# An antibody Fv against a Sphingomonas ribbon-helix-helix protein

A surface rich in alanine offers an antibody little to grip, since its methyl groups reward only a close fit. This site, on a putative DNA-binding ribbon-helix-helix protein from Sphingomonas, mixed such alanines with a nonpolar loop and a few charged and aromatic side chains. All structures and binding effects described here were computed, not measured in a laboratory.

Target sequence: MTLEPPPGGFRGPVKRSITIAGHQTSISLEPVFWQALEAQAAARALPLSALVAAIDHARITKDDSPNLASAIRTWLFVERP

Starting Fv: VH: EVQLVQSGAEVKKPGSSVKVSCKASGGSFSIAGFSWVRQAPGQGLEWMGAILPVADYTNYAQKFQGRVTITADESTSTAYMELSSLRSEDTAVYYCARLDLPDVYFAYWGQGTLVTVSS VL: NFMLTQPHSVSESPGKTVTISCTRSSGSISKQYVQWYQQRPGSAPTTVIYENSKRPSGVPDRFSGSIDSSSNSASLTISGLKTEDEADYYCQSVDSTRKTPVFGGGTKLTVL

A model of the two together, with the target as the first chain:
Amino acid sequence: MTLEPPPGGFRGPVKRSITIAGHQTSISLEPVFWQALEAQAAARALPLSALVAAIDHARITKDDSPNLASAIRTWLFVERP
Amino acid sequence: EVQLVQSGAEVKKPGSSVKVSCKASGGSFSIAGFSWVRQAPGQGLEWMGAILPVADYTNYAQKFQGRVTITADESTSTAYMELSSLRSEDTAVYYCARLDLPDVYFAYWGQGTLVTVSS
Amino acid sequence: NFMLTQPHSVSESPGKTVTISCTRSSGSISKQYVQWYQQRPGSAPTTVIYENSKRPSGVPDRFSGSIDSSSNSASLTISGLKTEDEADYYCQSVDSTRKTPVFGGGTKLTVL
């Protein structure tokens, strides 16, 4: 029984700025999540900002809105093939 | 229930322009994306372009670049497609098709608008 | 740019199974999602398969989709054919560089 780290090892979050509905939004995600998000956008042929905007819209409609990074990580986990 | 209702059939002369409307009811307009897909008589489906308003994003097929303009008006829940410099080969049924982000399949289609270009 | 090639027509008897192919001319079929649309005469298209193999609500499970990377193709399979399945079927993929949908040429399914 061996734990294998992700490609490139365990890494801290990387900050990126993404424009959503005319506003720049700063998002911090670990590289494995950025790669997964980019792969989801590519598979859908969406700009990354459109995919993030959809996730942002869905999280805002809740009474207890998780931060955007948390919503993205959660969505990516549920959407895993 | 999402419904898409398009403007009525049009007859146009070569060199003119046409603007087709697509009014959406139901669902959330804020996450809607609208594509325009045309179908010439007896032919297949041809994607023309799309708008994703939430991302301020438009994209056009290269074949139509410079002739097509796609817009959306959130206040009336209406998408528009304008095709200029019309030719006889632009005679087709023009469909609007809607997706709800992050899904990118065309879940809803308008009834189609026949545009006939004849001299 | 790439093309999606479908057979022009297929036919099969009620109750049997038909498979409609969709072959991509360049780039990998497996890198972008494939959708399948059904169009009955005089009607707008409707979606029968999205994201390679998923069915929208209301689409019967006798419709299935698959990807074959070795032949660079997608397939729509309809089992238990019914006369109401007689329609044109279009596959759709994406040019990833331009982010533009591309439709196959369409297949006319006749149920004899």
């Amino acid at each position: 029984m061996t734990l294998e780290p992700p490609p490139g090892g365990f890494r801290g979050p990387v900050k990126r700025s993404i424009t959503i509905a005319g506003h720049q939004t700063s998002i911090s995600l670990e590289p494995v999540f950025w790669q997964a998000l980019e792969a989801q956008a590519a598979a859908r042929a969406l700009p990354l900002s459109a995919l993030v905007a959809a996730i942002d819209h869905a999280r805002i409609t809740k009474d207890d809105s998780p931060n955007l990074a948390s919503a993205i990580r959660t969505w990516l986990f549920v959407e895993r093939p | 229930e999402v419904q898409l209702v398009q403007s009525g059939a049009e007859v146009k002369k070569p060199g003119s322009s046409v603007k087709v409307s697509c009014k959406a009811s139901g669902g959330s307009f804020s996450i809607a994306g609208f594509s325009w897909v045309r179908q010439a008589p007896g032919q297949g489906l041809e994607w023309m372009g799309a708008i994703l308003p939430v991302a301020d994003y438009t994209n056009y097929a290269q074949k139509f670049q410079g002739r097509v303009t796609i817009t959306a008006d959130e206040s009336t829940s209406t998408a528009y497609m304008e095709l200029s410099s019309l030719r006889s080969e632009d005679t087709a049924v023009y469909y609007c098709a809607r997706l709800d982000l992050p899904d990118v399949y065309f879940a809803y289609w308008g009834q189609g608008t026949l545009v006939t270009v004849s001299s | 740019n790439f093309m999606l090639t479908q057979p022009h027509s297929v036919s099969e008897s009620p109750g049997k199974t038909v498979t409609i192919s969709c072959t991509r001319s360049s780039g990998s079929i497996s890198k972008q999602y494939v959708q399948w649309y059904q169009q009955r005469p005089g009607s707008a298209p409707t979606t029968v398969i999205y994201e390679n193999s998923k069915r929208p609500s209301g689409v019967p499970d006798r419709f299935s989709g698959s990807i074959d990377s070795s032949s660079n193709s997608a397939s729509l399979t309809i089992s238990g054919l019914k006369t109401e399945d007689e329609a044109d079927y279009y596959c759709q993929s994406v040019d990833s560089t331009r982010k533009t949908p591309v439709f196959g040429g369409g297949t006319k399914l006749t149920v004899l």

Numbering is sequential along each chain, not by an antibody scheme. Initially, the light chain and CDR-H3 gathered around target residues A43 to P47, while CDR-H1 and CDR-H2 lay along the target helix bearing A50 to H57.

## CDR-H3 and CDR-L3 around the target loop

After L to F at heavy-chain position 101 and K to L at light-chain position 99, predicted binding fell far below that of the starting design. The phenylalanine left target L46 for A54, I55, A58 and W75, and heavy-chain P102 lost target A54, suggesting competition for the same surface. The light-chain leucine kept target A45 and P47 but also lost L46.

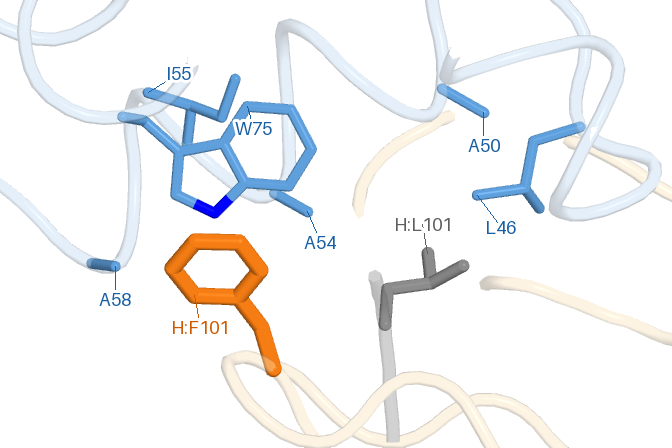
Heavy-chain L to F at position 101, with the old side chain gray, the new one orange, and target residues including L46, A54 and W75 blue. Throughout, dashed lines are the polar contacts of just the one model drawn; a bond that most other predictions lack is treated as absent in the text.

The predicted effect on affinity of P to I at heavy-chain position 102 with V to R at light-chain position 94 was strongly detrimental. The proline had hydrogen-bonded to target R44 through its backbone and rested against A54 and W75, while the valine had covered target A45. The variant could not be placed reliably, so no new contacts explained the loss.

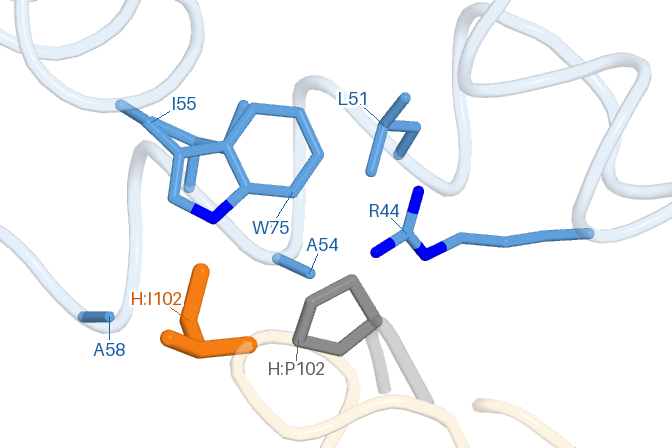
Heavy-chain P to I at position 102, with target R44, A54 and W75.

## The heavy-chain loops and light-chain position 99

Against the running best, still the starting design, three heavy-chain changes, A to H at position 55, Y to L at position 57 and V to D at position 104, were predicted to give a poorer binder. The histidine stayed on target A50, but the leucine only grazed target P47, and the aspartate kept target R44 while losing L46. Heavy-chain V54 lost target A21 and A53. These losses apparently outweighed a new salt bridge between light-chain K54 and target E79.

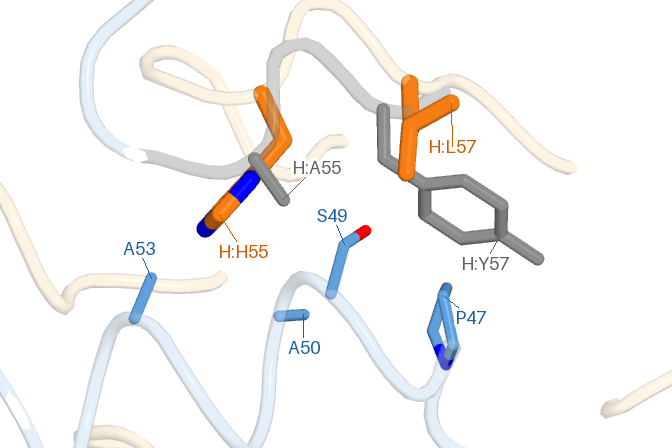
Heavy-chain A to H at position 55 and Y to L at position 57, with target P47, A50 and A53.

Changing S to I at heavy-chain position 30, F to Y at heavy-chain position 34 and K to R at light-chain position 99 was predicted to enhance affinity over the running best. Position 30 traded a hydrogen bond to target H57 for a faint contact with A21, position 34 still made no steady contact, and the arginine covered target A45 to P47 as lysine had. Heavy-chain I31 gained target A54, but heavy-chain P102 and light-chain Y33 lost contacts. The contacts did not clearly explain the gain. All three changes were carried forward.

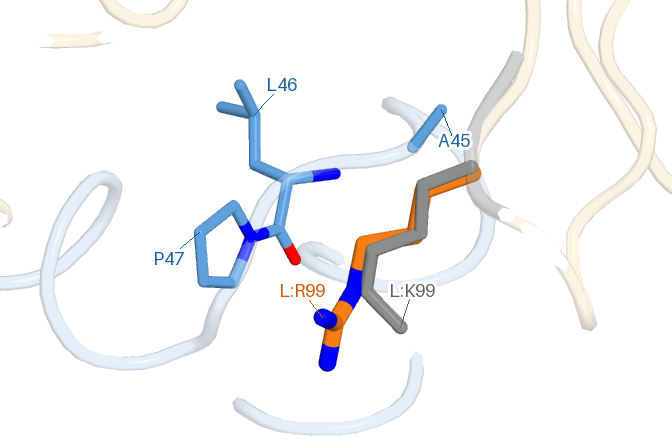
Light-chain K to R at position 99, with target A45, L46 and P47.

Modelled binding after V to Y at heavy-chain position 54 and R to S at light-chain position 99 was greatly reduced. The tyrosine kept the valine's contacts and added target I20, H57 and a hydrogen bond to D56. The serine, however, only brushed target A45, where arginine had spanned the loop. Uncovering that nonpolar stretch may have been the cost, although neither change was tested alone.

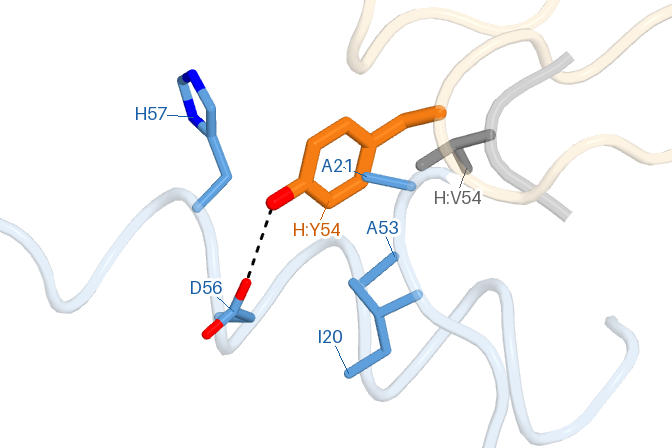
Heavy-chain V to Y at position 54, with target I20, A21, D56 and H57.

The computed effect on affinity of P to N at heavy-chain position 102 was beneficial. The proline had contacted target R44, L51 and A54, whereas the asparagine hydrogen-bonded to target W75 and lay against E79. The pose shifted: heavy-chain I30 reached target H57, heavy-chain L52 moved from target P47 to L46 and A50, and heavy-chain V54 lost its backbone bond to target A21. Both the polar amide and release from proline's rigid ring may have contributed. This variant became the running best.

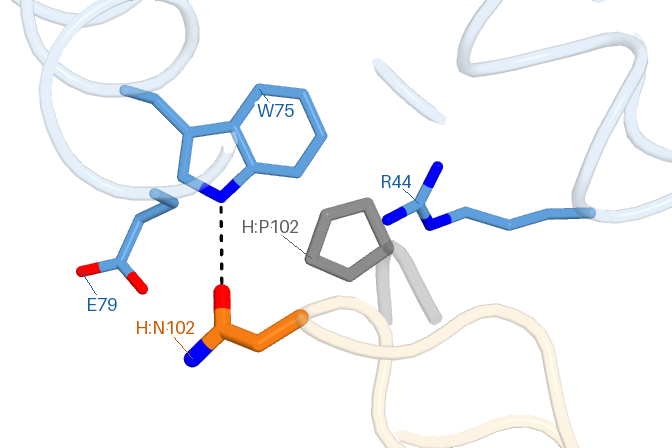
Heavy-chain P to N at position 102, with the old binder laid onto the new pose, beside target R44, W75 and E79.

Against this running best, L to R at heavy-chain position 52, A to Y at heavy-chain position 55 and R to S at light-chain position 99 were predicted to give a far poorer binder. The replaced residues had together covered target A45, L46, P47 and A50. No dependable pose emerged, but added charge and bulk beside A50, or the shorter light-chain residue, plausibly spoiled the fit.

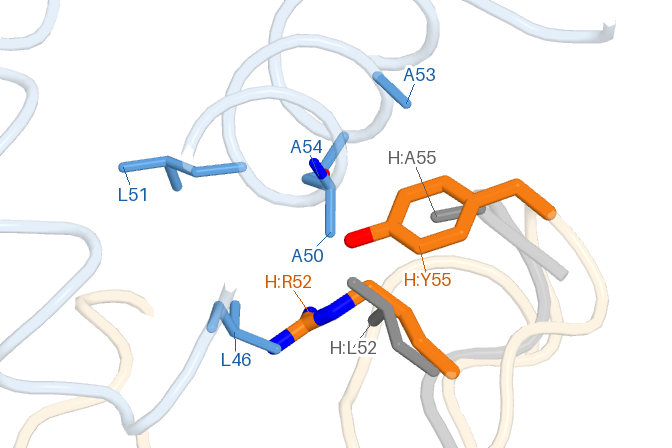
Heavy-chain L to R at position 52 and A to Y at position 55, laid onto the earlier design's pose, with target L46, A50 and A53.

Changing A to F at heavy-chain position 55, L to G at heavy-chain position 101 and P to V at light-chain position 101 was predicted to reduce affinity sharply. The original residues had touched target A50, L46 and A45, respectively, and the leucine's backbone had bonded to target R44. The variant's placement was uncertain, leaving crowding at A50 and a looser CDR-H3 as possibilities only.

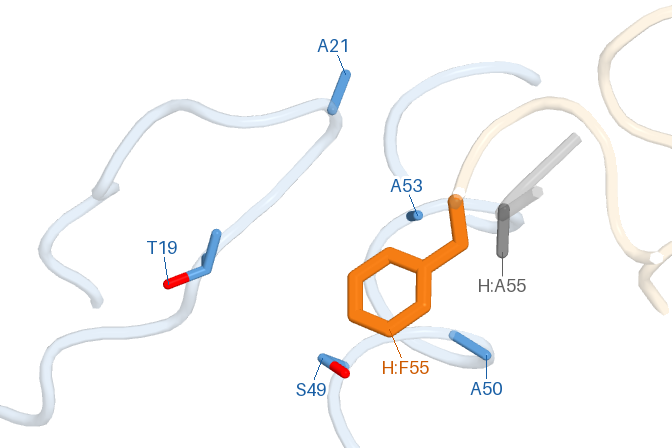
Heavy-chain A to F at position 55, with target S49, A50 and A53.

Predicted binding after I to V at heavy-chain position 30, N to S at heavy-chain position 102 and E to D at light-chain position 51 was reduced. The valine kept target H57, and neither acidic residue made steady contact. The serine lost the hydrogen bond to target W75 and scarcely reached R44 and E79. This was the clearest structural difference, but it was not established as the cause.

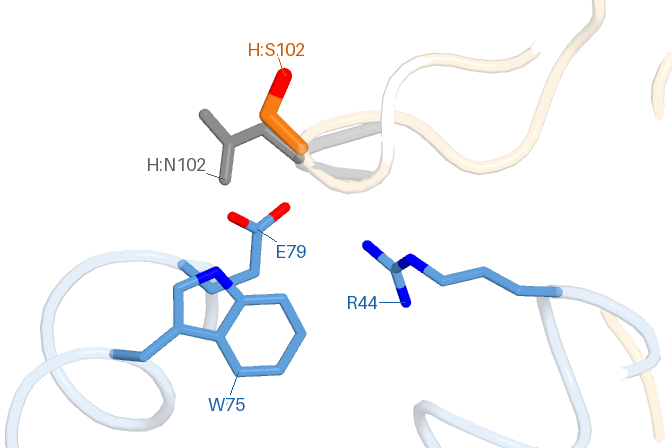
Heavy-chain N to S at position 102, with target R44, W75 and E79.

## CDR-L3 and CDR-H2 on either side of the loop

The expected effect on affinity of T to V at light-chain position 100 with P to F at light-chain position 101 was beneficial. Valine, like threonine, only skimmed target A45, but phenylalanine extended the proline's contact with target A45 to R44. Light-chain Q32 and S96 gained target A42, while heavy-chain L99 lost target R44. An aromatic face suits an arginine neighbour, making the ring the likelier contributor, though it was not isolated. Both changes were carried forward.

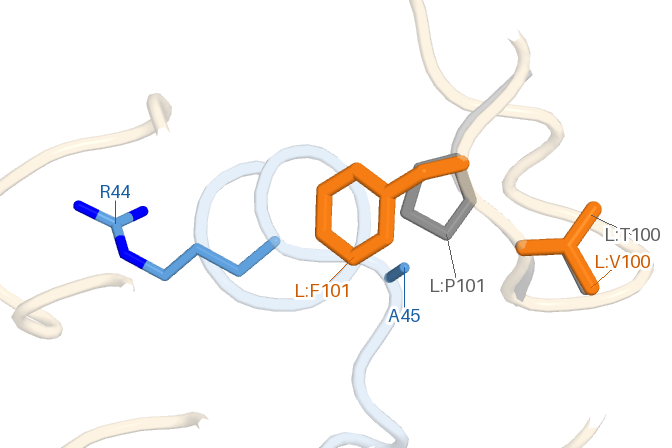
Light-chain T to V at position 100 and P to F at position 101, with target R44 and A45.

Against the new running best, A to H at heavy-chain position 55 and Y to M at heavy-chain position 57 were predicted to give a poorer binder. The histidine added target A53 and a hydrogen bond to S49, while the methionine kept target L46 and P47 but lost A50. The extra contacts may not have repaid the cost of burying a polar group or replacing a rigid ring with a flexible chain.

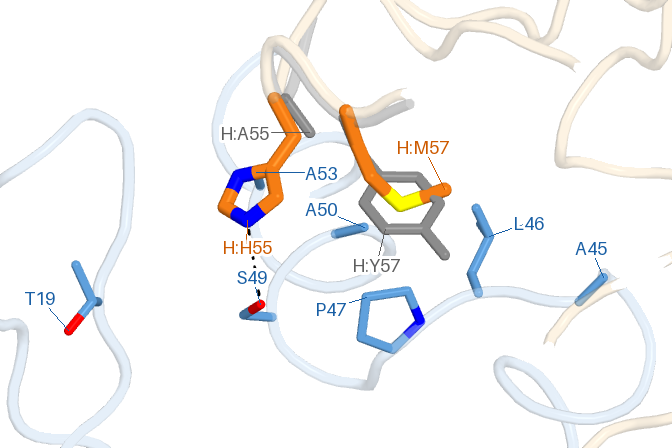
Heavy-chain A to H at position 55 and Y to M at position 57, with target L46, P47, S49 and A50.

Changing N to Q at heavy-chain position 102 and F to W at light-chain position 101 was predicted to preserve affinity. Tryptophan covered target R44 and A45 as phenylalanine had, while glutamine lost the bond to target W75. Either that bond was dispensable, or the larger ring and a restored contact between heavy-chain L99 and target R44 compensated. Neither change was kept.

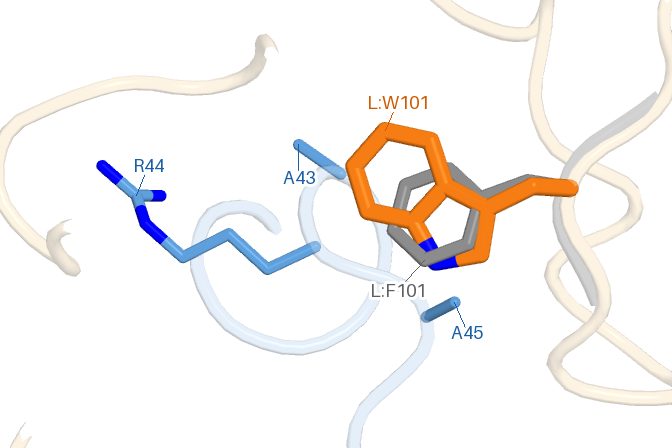
Light-chain F to W at position 101, with target A43, R44 and A45.

Computed binding after F to Y at light-chain position 101 was essentially unchanged. Tyrosine kept target A45 and exchanged packing against R44 for a hydrogen bond to its backbone, apparently an even trade. Phenylalanine was retained.

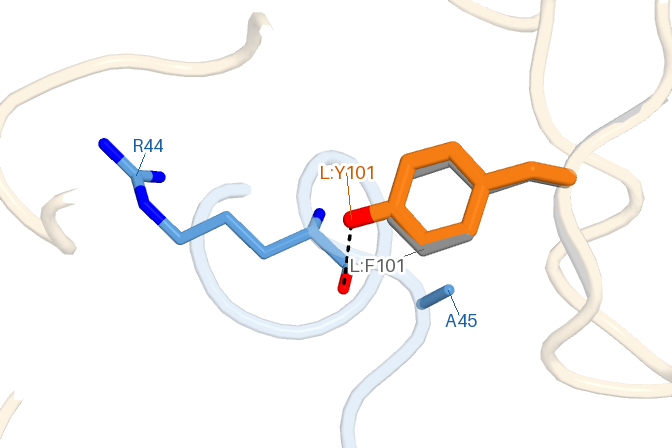
Light-chain F to Y at position 101, with target R44 and A45.

For R to K at light-chain position 99, no appreciable effect on affinity was expected. Arginine had lain against target A45 and P47, and lysine touched both along with L46. Their long hydrocarbon stems probably served the loop equally well, and arginine stayed.

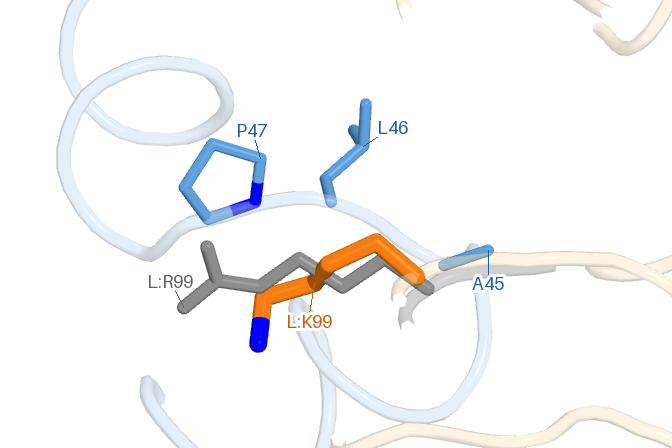
Light-chain R to K at position 99, with target A45, L46 and P47.

Against the running best, R to H at light-chain position 99 was predicted to give a comparable binder. Histidine also covered target A45, L46 and P47. Because it is mostly neutral, the result suggested that coverage mattered more than positive charge. The change was not adopted.

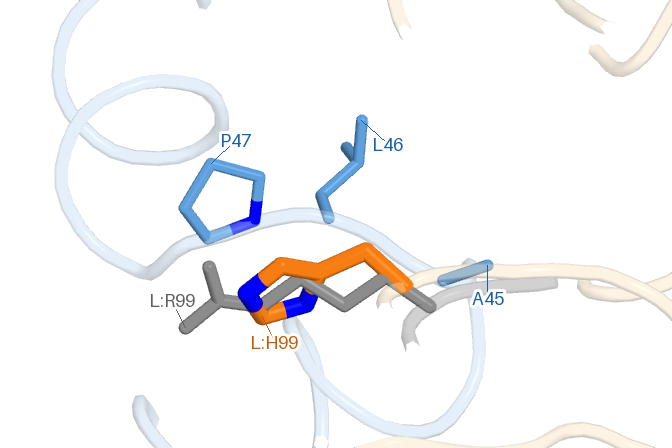
Light-chain R to H at position 99, with target A45, L46 and P47.

## Heavy-chain contacts with target H57 and R44

Changing I to Q at heavy-chain position 30 was predicted to preserve the affinity of the running best. Glutamine made only glancing contact with target H57, where isoleucine had packed, and light-chain Q32 and F101 lost target A42 and R44, respectively. These contacts therefore seemed to contribute little. Isoleucine remained.

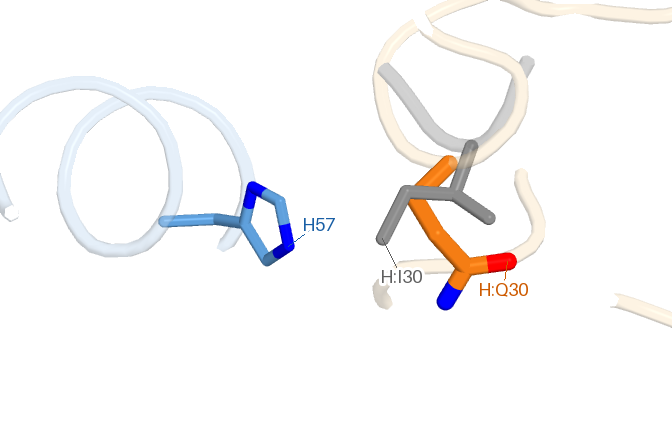
Heavy-chain I to Q at position 30, with target H57.

Predicted binding after D to G at heavy-chain position 103 was about the same. Both residues hydrogen-bonded to target R44 through the backbone, which probably explained why the carboxylate could be spared. The running best kept its aspartate.

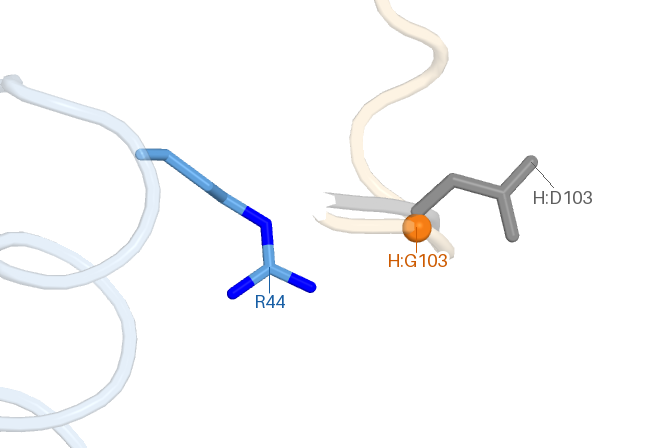
Heavy-chain D to G at position 103, with target R44.

## The whole interface

The best design overall carried S to I at position 30, F to Y at position 34 and P to N at position 102 in the heavy chain, with K to R at position 99, T to V at position 100 and P to F at position 101 in the light chain. It was predicted to bind far better than the starting design, through a confidently modelled interface.

Final Fv: VH: EVQLVQSGAEVKKPGSSVKVSCKASGGSFIIAGYSWVRQAPGQGLEWMGAILPVADYTNYAQKFQGRVTITADESTSTAYMELSSLRSEDTAVYYCARLDLNDVYFAYWGQGTLVTVSS VL: NFMLTQPHSVSESPGKTVTISCTRSSGSISKQYVQWYQQRPGSAPTTVIYENSKRPSGVPDRFSGSIDSSSNSASLTISGLKTEDEADYYCQSVDSTRRVFVFGGGTKLTVL

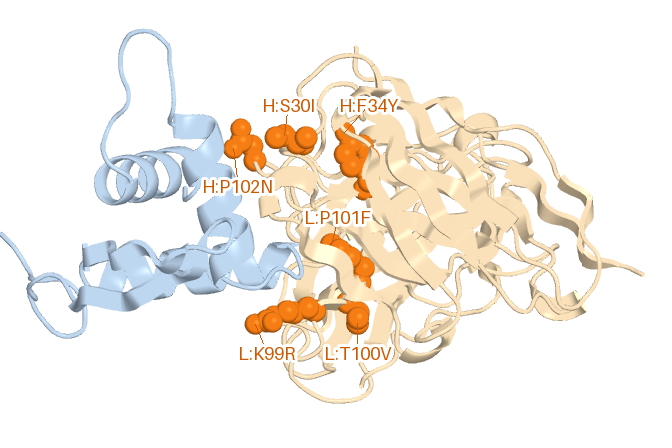
The final complex, with the target pale blue, the binder pale orange and the side chains that differ from the start as orange spheres.

The predictions favored a binder that enclosed target R44 to P47 and fitted closely along the adjoining helix. Light-chain position 101 suited an aromatic ring beside target R44 and A45, and light-chain position 99 suited R, K or H across the loop. Heavy-chain position 102 did better with asparagine than proline, while its neighbours held target R44 through backbone bonds. Heavy-chain I31, L52, V54, A55 and Y57 supplied largely nonpolar cover from target L46 to H57, and heavy-chain positions 30 and 103 tolerated change.

The predictions disfavored variants with bulk at heavy-chain position 55, no ring at heavy-chain position 57, a replacement for heavy-chain L101, or S or L at light-chain position 99, although each was tested only alongside other changes. Overall, they favored keeping the target's nonpolar loop and A50 snugly covered over adding hydrogen bonds or salt bridges at the expense of that fit.